# Side-chain substitutions in a minibinder against a thioredoxin-like domain

## The starting design

The target is a thioredoxin-like fold domain-containing protein from Bacillota, and the sequence shown may be only one domain of it. The binder is a helical miniprotein of 65 residues.

Target sequence: MSEKLVVDILTLDAVQCAACQYMLEAVTALPENVRQHIQYKEWNIKGPEGINKFLEYKARVLPTIVINGDIVFESIIPMYEELLDALAARAPDVLKTEIEKVRTTE

Starting binder sequence: PSLKEIMEEIRKVYEELRKQGGTLQDVAKGFKKVIEANIGKLNDEEREELYDVIDKMYSEIMASR

Computed backbone of the complex, before any changes:
């Protein structure tokens, strides 16, 4: 059974929140071999669904990256290597392998 | 209630919570209650208008220290 790592990105409207835009870009800029093992979604808190996610995860600020239900980055845009580390720490084996390939290939 | 009445309730919730030093979580909780009670009474255009107002209020919180 293939398991994708769930990454939720809690945001305000990207036009009005530059840090939210940068955080979303950090995730979308991940190499394809890594991204194919991630299920990510942006949740804008203007509507009830985004509010529910924000409250469910007990988030406090925006933007926020939640990986498999754990708040990992709050308000601070992770460096590429920090994002990889956070993903690898929580990843199934197949994704860990792909992340290691990225680090050795550049 | 009409869209204008719902927006006024949202504004009152926002103003009261901000006066009390309410966090983004506090404001989001307050907005959720008003939205859930009233969203079924609004058409799609009205919902988008309400969401736009709410989005601006969130932006104000994020811009303040």
């Amino acid at each position: 059974m293939s398991e994708k790592l769930v990454v939720d990105i809690l945001t305000l409207d990207a036009v009005q929140c530059a840090a939210c835009q940068y955080m979303l870009e950090a995730v979308t800029a991940l190499p394809e071999n890594v991204r194919q093992h991630i299920q990510y979604k942006e949740w804008n808190i203007k509507g009830p669904e985004g509010i529910n996610k924000f409250l469910e995860y007990k988030a406090r600020v925006l933007p926020t990256i939640v990986i498999n239900g754990d708040i990992v980055f709050e308000s601070i845009i992770p460096m590429y290597e920090e994002l990889l580390d956070a993903l690898a720490a929580r990843a199934p084996d197949v994704l860990k392998t792909e992340i290691e390939k990225v680090r050795t290939t550049e | 209630p009409s869209l204008k009445e719902i927006m006024e309730e949202i504004r009152k919730v926002y103003e009261e919570l901000r006066k009390q030093g309410g966090t983004l979580q506090d404001v989001a909780k307050g907005f959720k209650k008003v939205i859930e009670a009233n969203i079924g009474k609004l058409n799609d255009e009205e919902r988008e208008e309400l969401y736009d107002v709410i989005d601006k209020m969130y932006s104000e919180i994020m811009a303040s220290r």

All structures and binding outcomes here are computed predictions, with no experimental affinity measurements behind them.

The binder meets the target through its second and third helices. From helix 2, L24 rests against target I45, F54 and L62, while Q25 hydrogen-bonds to the backbone of target A59. Binder K29, K32 and I35 follow a target helix, touching L55, I51 and P48 respectively, and K32 also hydrogen-bonds to target N52.

Helix 3 mainly faces loops. Binder Y51, I54 and D55 gather around target K46, with D55 also close to the like charge of target D13. Binder Y58 lies against target L12, I45 and K46 and hydrogen-bonds to the I45 backbone. Binder S59 hydrogen-bonds to target Q16, and binder M62 meets target L62.

Each step makes substitutions in the running best, which is initially this design.

## A to P at position 28

Next to the running best, the variant with A to P at position 28 is predicted to bind the target far worse, and it is set aside. Binder A28, in helix 2, only grazes target I51 and F54, yet with proline there the complex cannot be modelled reliably. Proline lacks the amide hydrogen needed for helical hydrogen bonding, so it probably distorts a helix that carries much of the interface.

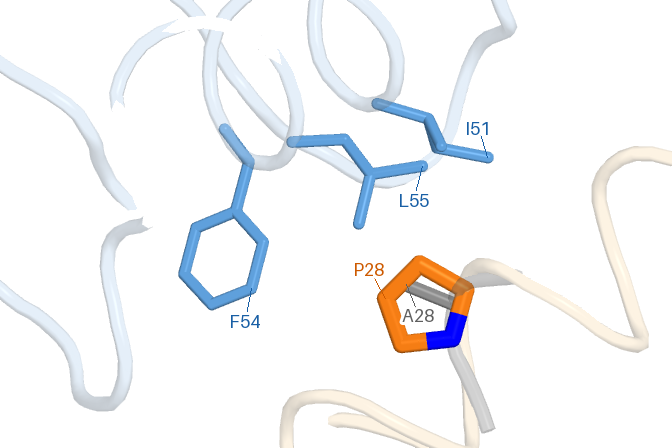
A to P at position 28, laid onto the earlier design's pose near target I51, F54 and L55, with the old side chain gray, the new one orange and target residues blue. Dashes in these pictures mark polar contacts in a single prediction; the text follows the consensus of the predictions, so the two can differ.

## Q to W at position 25

The substitution Q to W at position 25 is flagged as probably neutral for predicted affinity and is not kept. Glutamine touches target F54, A59 and R60 and hydrogen-bonds to the A59 backbone. Tryptophan instead lies against target F54, L55 and K58 and bonds to the L55 backbone, while binder Y58 loses contact with target K46. The larger side chain appears to trade one set of interactions for a comparable one.

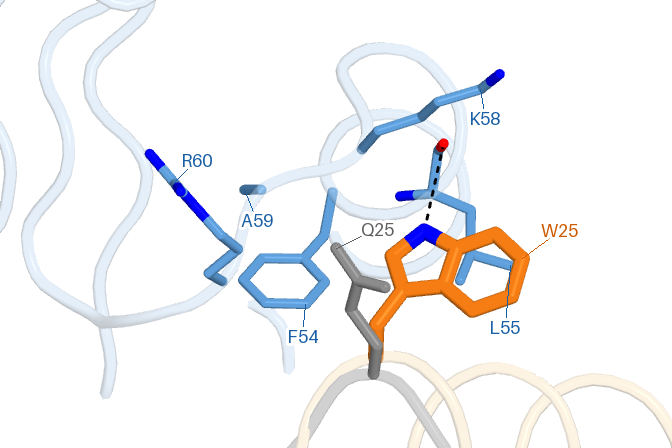
Q to W at position 25, with target F54, L55, K58, A59 and R60.

## Y to S at position 51

With Y to S at position 51, interaction with the target is expected to be essentially unaffected, so tyrosine stays. The ring spans target K46, G47 and P48, whereas serine reaches only K46. Elsewhere, binder M62 gains contact with target L12, and binder Y58 loses target K46. The aromatic ring at this helix 3 position seems dispensable.

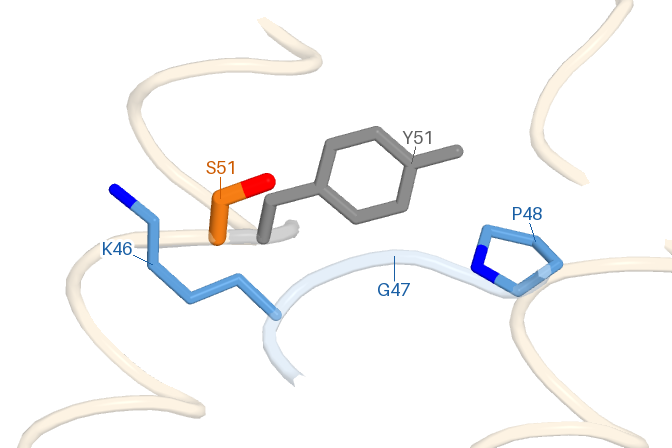
Y to S at position 51, with target K46, G47 and P48.

## Y to V at position 51

The variant with Y to V at position 51 is predicted to bind far worse than the running best and is dropped. No dependable bound arrangement emerges. Losing the ring's contacts with target K46, G47 and P48 is an unlikely explanation, since serine is tolerated. Valine branches at its β-carbon and has no polar group, which may suit neither the helix nor the neighbouring target loop.

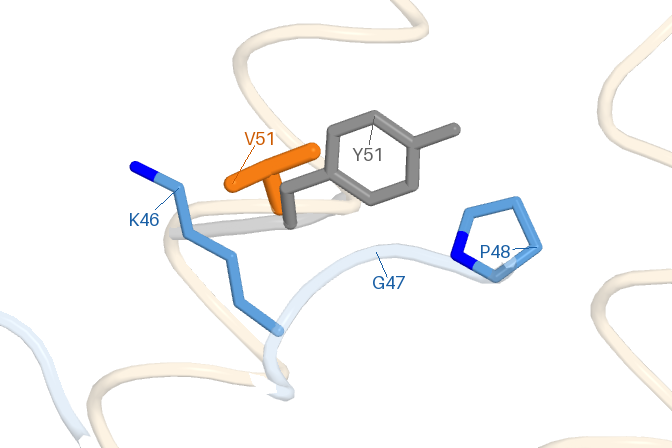
Y to V at position 51, laid onto the earlier design's pose beside target K46, G47 and P48.

## I to Q at position 54

For I to Q at position 54, the prediction flags no appreciable change in affinity, and the running best stands. Isoleucine leans on target K46, while glutamine hydrogen-bonds to that residue's backbone. Binder L24 also loses contact with target I45, and binder Y58 with target K46. The new bond may simply offset the lost packing.

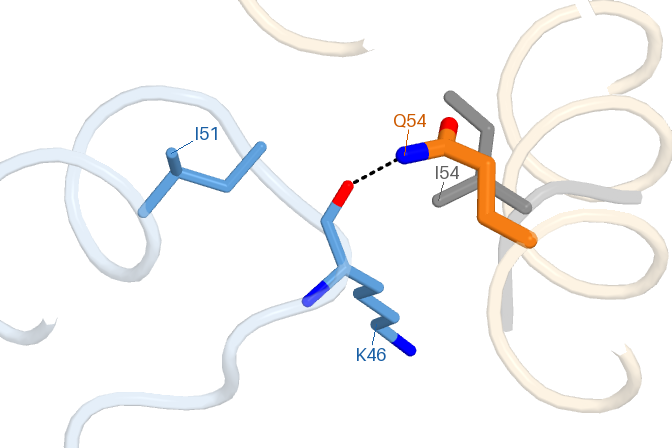
I to Q at position 54, with target K46 and I51.

## I to Y at position 35

Under I to Y at position 35, interaction with the target is predicted to be favoured, and this variant becomes the running best. Isoleucine touches only target P48. Tyrosine extends across target G47, P48 and I51 and hydrogen-bonds to the K46 backbone, while binder K32 gains contact with target L55.

Tyrosine plausibly suits the place where this target loop turns into a helix. Glycine and proline offer a compact surface for a flat ring, and the hydroxyl can engage exposed backbone.

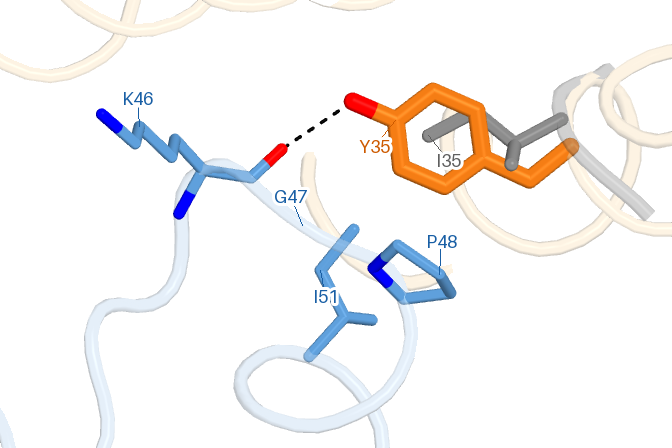
I to Y at position 35, with target K46, G47, P48 and I51.

## Y to K at position 35

Compared with the new running best, the variant with Y to K at position 35 has far weaker predicted binding and is discarded. The tyrosine's backbone hydrogen bond and its coverage of target G47, P48 and I51 give way to a complex with no trustworthy placement. Since isoleucine supports a modelled interface without that bond, the likelier problem is a flexible, charged side chain on a largely nonpolar patch near target K46.

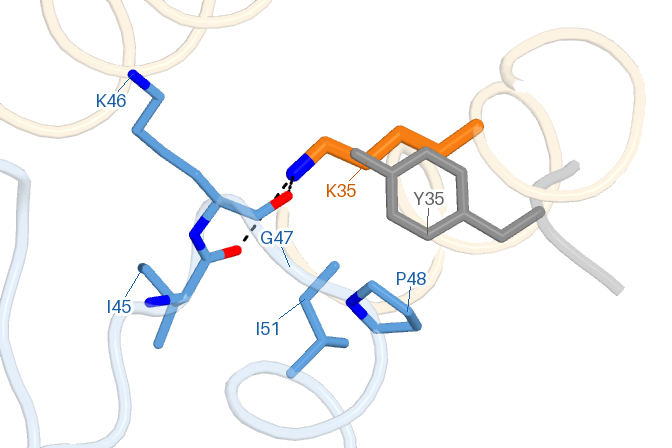
Y to K at position 35, with target I45, K46, G47, P48 and I51.

## K to Y at position 32 and Y to L at position 51

The pairing of K to Y at position 32 with Y to L at position 51 is flagged for a large predicted loss of affinity, and neither is retained. Beforehand, binder K32 lies along target I51 and L55 and hydrogen-bonds to N52, while binder Y51 covers target K46, G47 and P48. Afterwards, the binder cannot be positioned with confidence. Leucine may share valine's drawback of being purely aliphatic, but the replacement of K32 could equally be responsible.

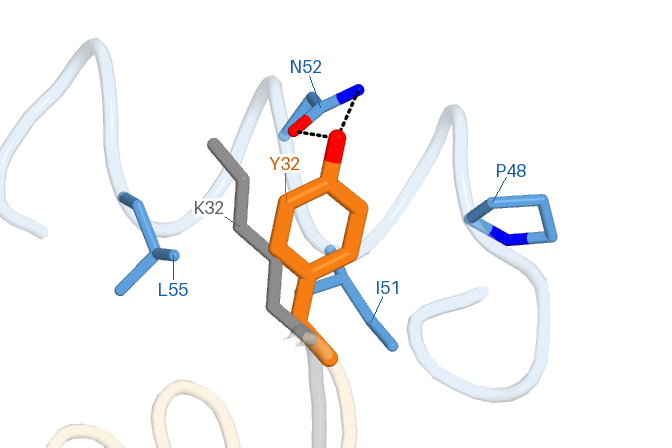
K to Y at position 32, with target P48, I51, N52 and L55.

## Y to E at position 51

With Y to E at position 51, the modelled interaction is favoured, and the substitution joins Y35 in the running best. Glutamate keeps contact with target K46 and G47 but gives up P48, which binder R47 now touches. Binder D55 gains a hydrogen bond to the backbone of target D13, and binder Q25 loses one to the backbone of target K58.

A negative charge near target K46 may help, although no salt bridge is identified. Tyrosine, serine and glutamate all carry a polar group, which suggests that polarity matters more than size here.

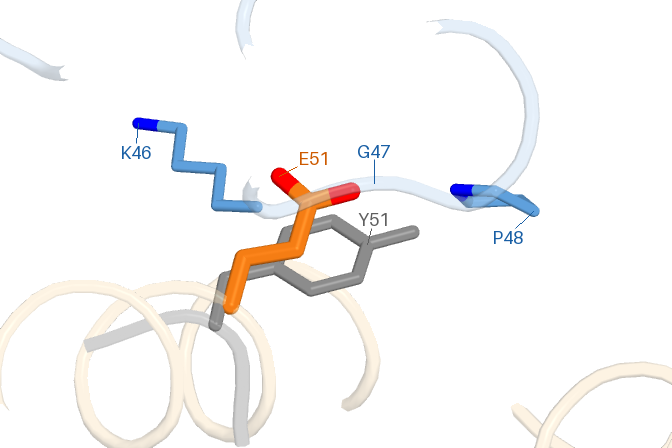
Y to E at position 51, with target K46, G47 and P48.

## I to V at position 54

The variant with I to V at position 54 is predicted to bind about as well as the running best and is not adopted. Both side chains rest against target K46, so the extra carbon of isoleucine apparently adds little. Together with the glutamine result, this suggests a permissive position.

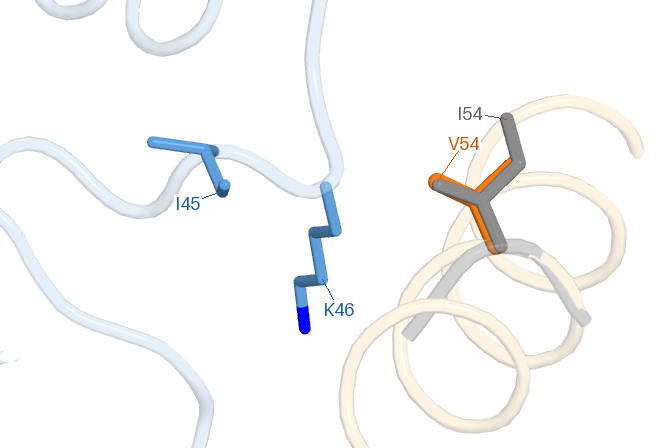
I to V at position 54, with target I45 and K46.

## N to S at position 43

The substitution N to S at position 43 is flagged as leaving predicted affinity much the same, so asparagine remains. This residue sits in the binder loop between helices 2 and 3, where neither side chain makes a lasting contact with the target.

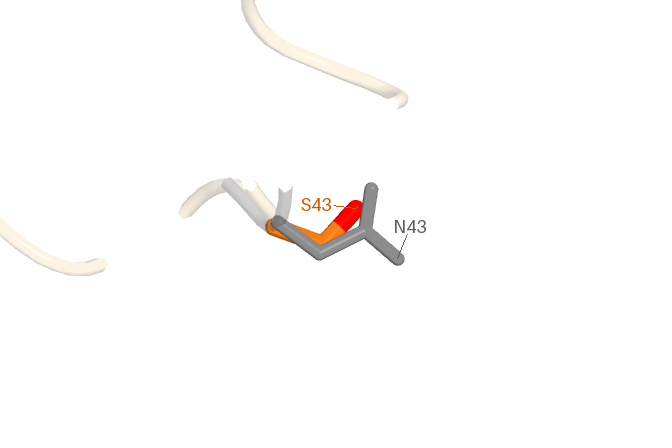
N to S at position 43, with no target residue close enough to be drawn.

## T to Q at position 23

Under T to Q at position 23, interaction with the target is computed to be largely unaffected, and threonine is retained. The position lies in the binder loop just before helix 2. Although it adjoins the interface residue L24, neither threonine nor the longer glutamine engages the target consistently.

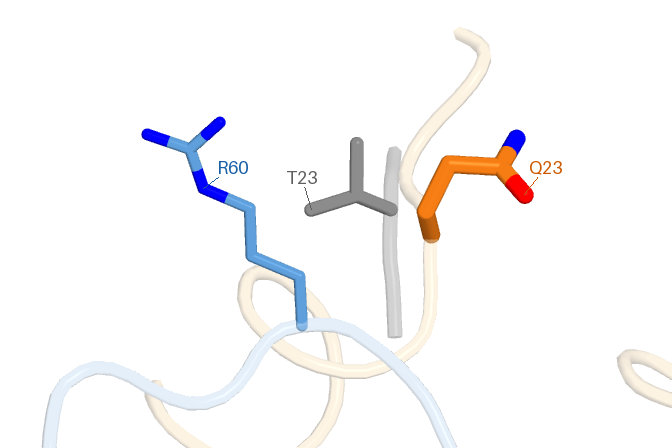
T to Q at position 23, with target R60.

## A to Y at position 28

Next to the running best, the variant with A to Y at position 28 is expected to bind far worse, and it is rejected. Binder A28 now sits against target F54, and tyrosine in its place yields no credible model of the complex. Helix 2 probably passes too close to the target to admit a ring. Along with the proline result, this argues for a small, helix-compatible residue.

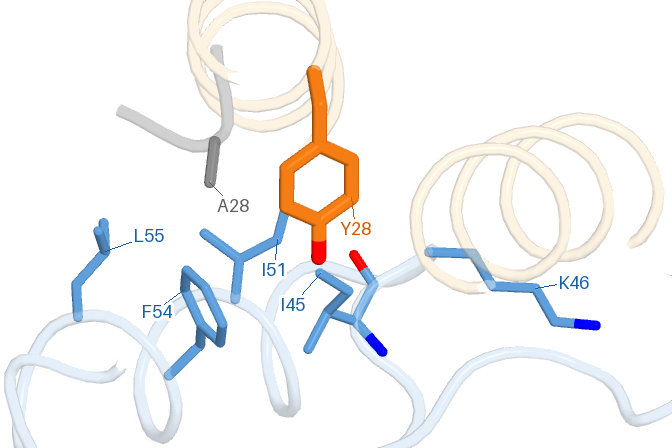
A to Y at position 28, laid onto the earlier design's pose near target I45, K46, I51, F54 and L55.

## I to Y at position 39 and D to A at position 55

Together, I to Y at position 39 and D to A at position 55 are flagged for a predicted gain in affinity, and both enter the running best. Binder I39 has no persistent target contact, whereas Y39 reaches target P48. Binder D55 touches target D13, Q16 and K46 and bonds to the D13 backbone, but it also brings two negative charges together. Alanine keeps only the Q16 contact.

Elsewhere, binder Q25 regains its bond to the target K58 backbone and binder Y35 settles against target K46. Binder R47 and I54 lose target P48 and K46 respectively. Added ring packing and relief of charge repulsion are both plausible benefits, but neither substitution is tested alone.

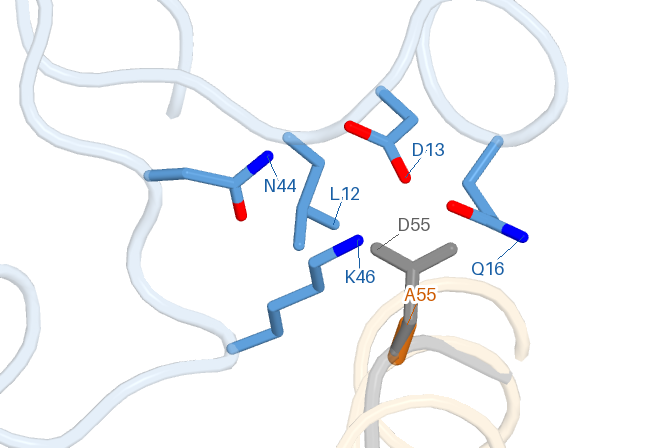
D to A at position 55, with target L12, D13, Q16, N44 and K46.

## Q to R at position 25 and Y to A at position 58

With Q to R at position 25 and Y to A at position 58, the interaction is predicted to be disfavoured, and the pair is not carried forward. Glutamine bonds to the backbone of target K58 and A59. Arginine bonds to that of target F54, L55 and A59 and lies against L55, K58 and R60. Meanwhile, binder A58 scarcely reaches target L12 and I45 and loses the tyrosine's bond to the I45 backbone.

Binder L24, A28 and F31 pick up target I45, L55 and I51 respectively, while binder K32 loses target I51. The missing ring may outweigh these gains, although placing arginine beside the target's positively charged K58 and R60 could also carry a cost.

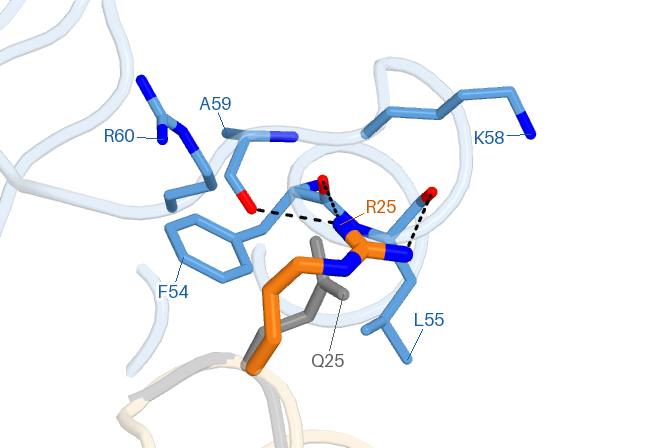
Q to R at position 25, with target F54, L55, K58, A59 and R60.

## E to D at position 60

The variant with E to D at position 60 is predicted to match the running best in binding and is not kept. The substitution shortens a helix 3 side chain while preserving its charge, and neither form holds a contact with the target.

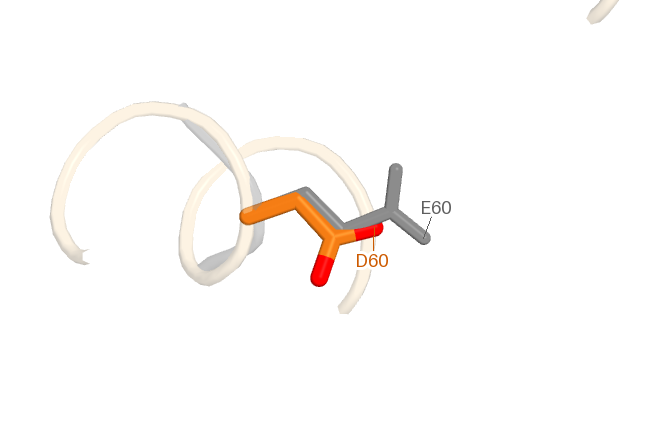
E to D at position 60, with no target residue close enough to be drawn.

## K to G at position 41 and Y to A at position 58

The combination of K to G at position 41 and Y to A at position 58 is flagged for a predicted loss of affinity, leaving the running best unchanged. Neither lysine nor glycine at 41 engages the target. Binder A58 again only brushes target L12 and I45, without the backbone hydrogen bond, and binder L24, A28 and F31 gain the same contacts as in the other A58 variant.

Losing Y58 is common to both variants and is the simplest explanation. It is never tested alone, however, and glycine could also weaken the end of helix 2.

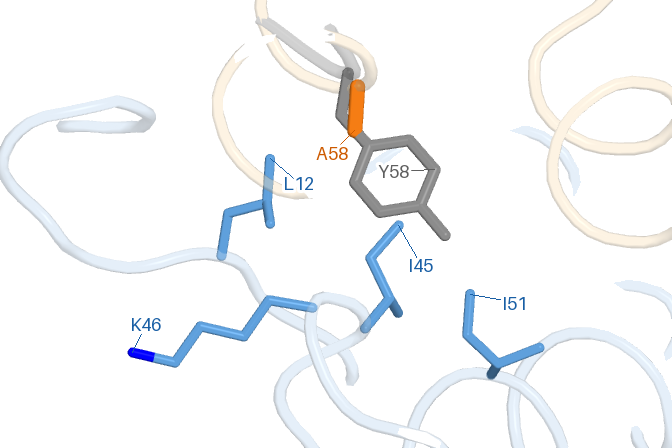
Y to A at position 58, with target L12, I45, K46 and I51.

## The resulting design

The best design overall carries I to Y at position 35, I to Y at position 39, Y to E at position 51 and D to A at position 55. It is predicted to bind far better than the starting design, and its interface is modelled with confidence.

Final binder sequence: PSLKEIMEEIRKVYEELRKQGGTLQDVAKGFKKVYEANYGKLNDEEREELEDVIAKMYSEIMASR

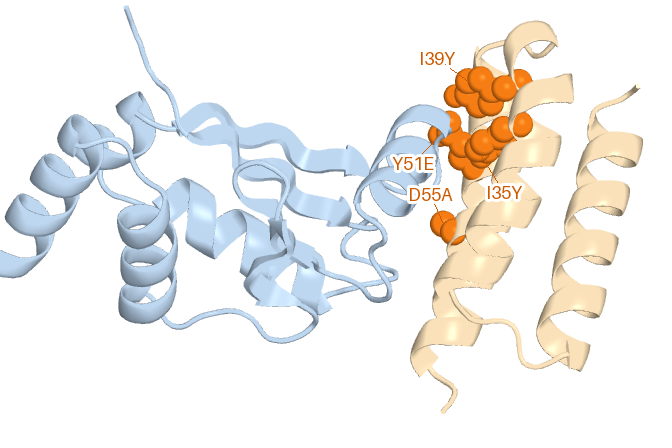
The whole final complex, with the target pale blue, the binder pale orange and side chains that differ from the start as orange spheres.

## What the target wants from a binder

The predictions favour aromatic side chains around the target segment from I45 to I51. The clearest case is binder Y35, which covers target G47, P48 and I51 and hydrogen-bonds to the K46 backbone. Binder Y58 appears to play a similar part at target L12 and I45. Binder Y39 adds contact with target P48, though its support comes only in combination with A55.

Around these rings, the favoured design places binder L24 and M62 against nonpolar target surface including L62, keeps a small alanine at 28 against target F54, and retains K32 along target I51, N52 and L55. Position 51 does best with glutamate beside target K46, while an uncharged residue at 55 may suit the neighbourhood of target D13. Binder position 25 tolerates tryptophan and 54 tolerates glutamine or valine, and the single substitutions at 23, 43 and 60 matter little.

The predictions argue against proline or a bulky ring at binder position 28, lysine at 35, and valine, possibly also leucine, at 51. They also suggest avoiding the truncation of Y58 to alanine.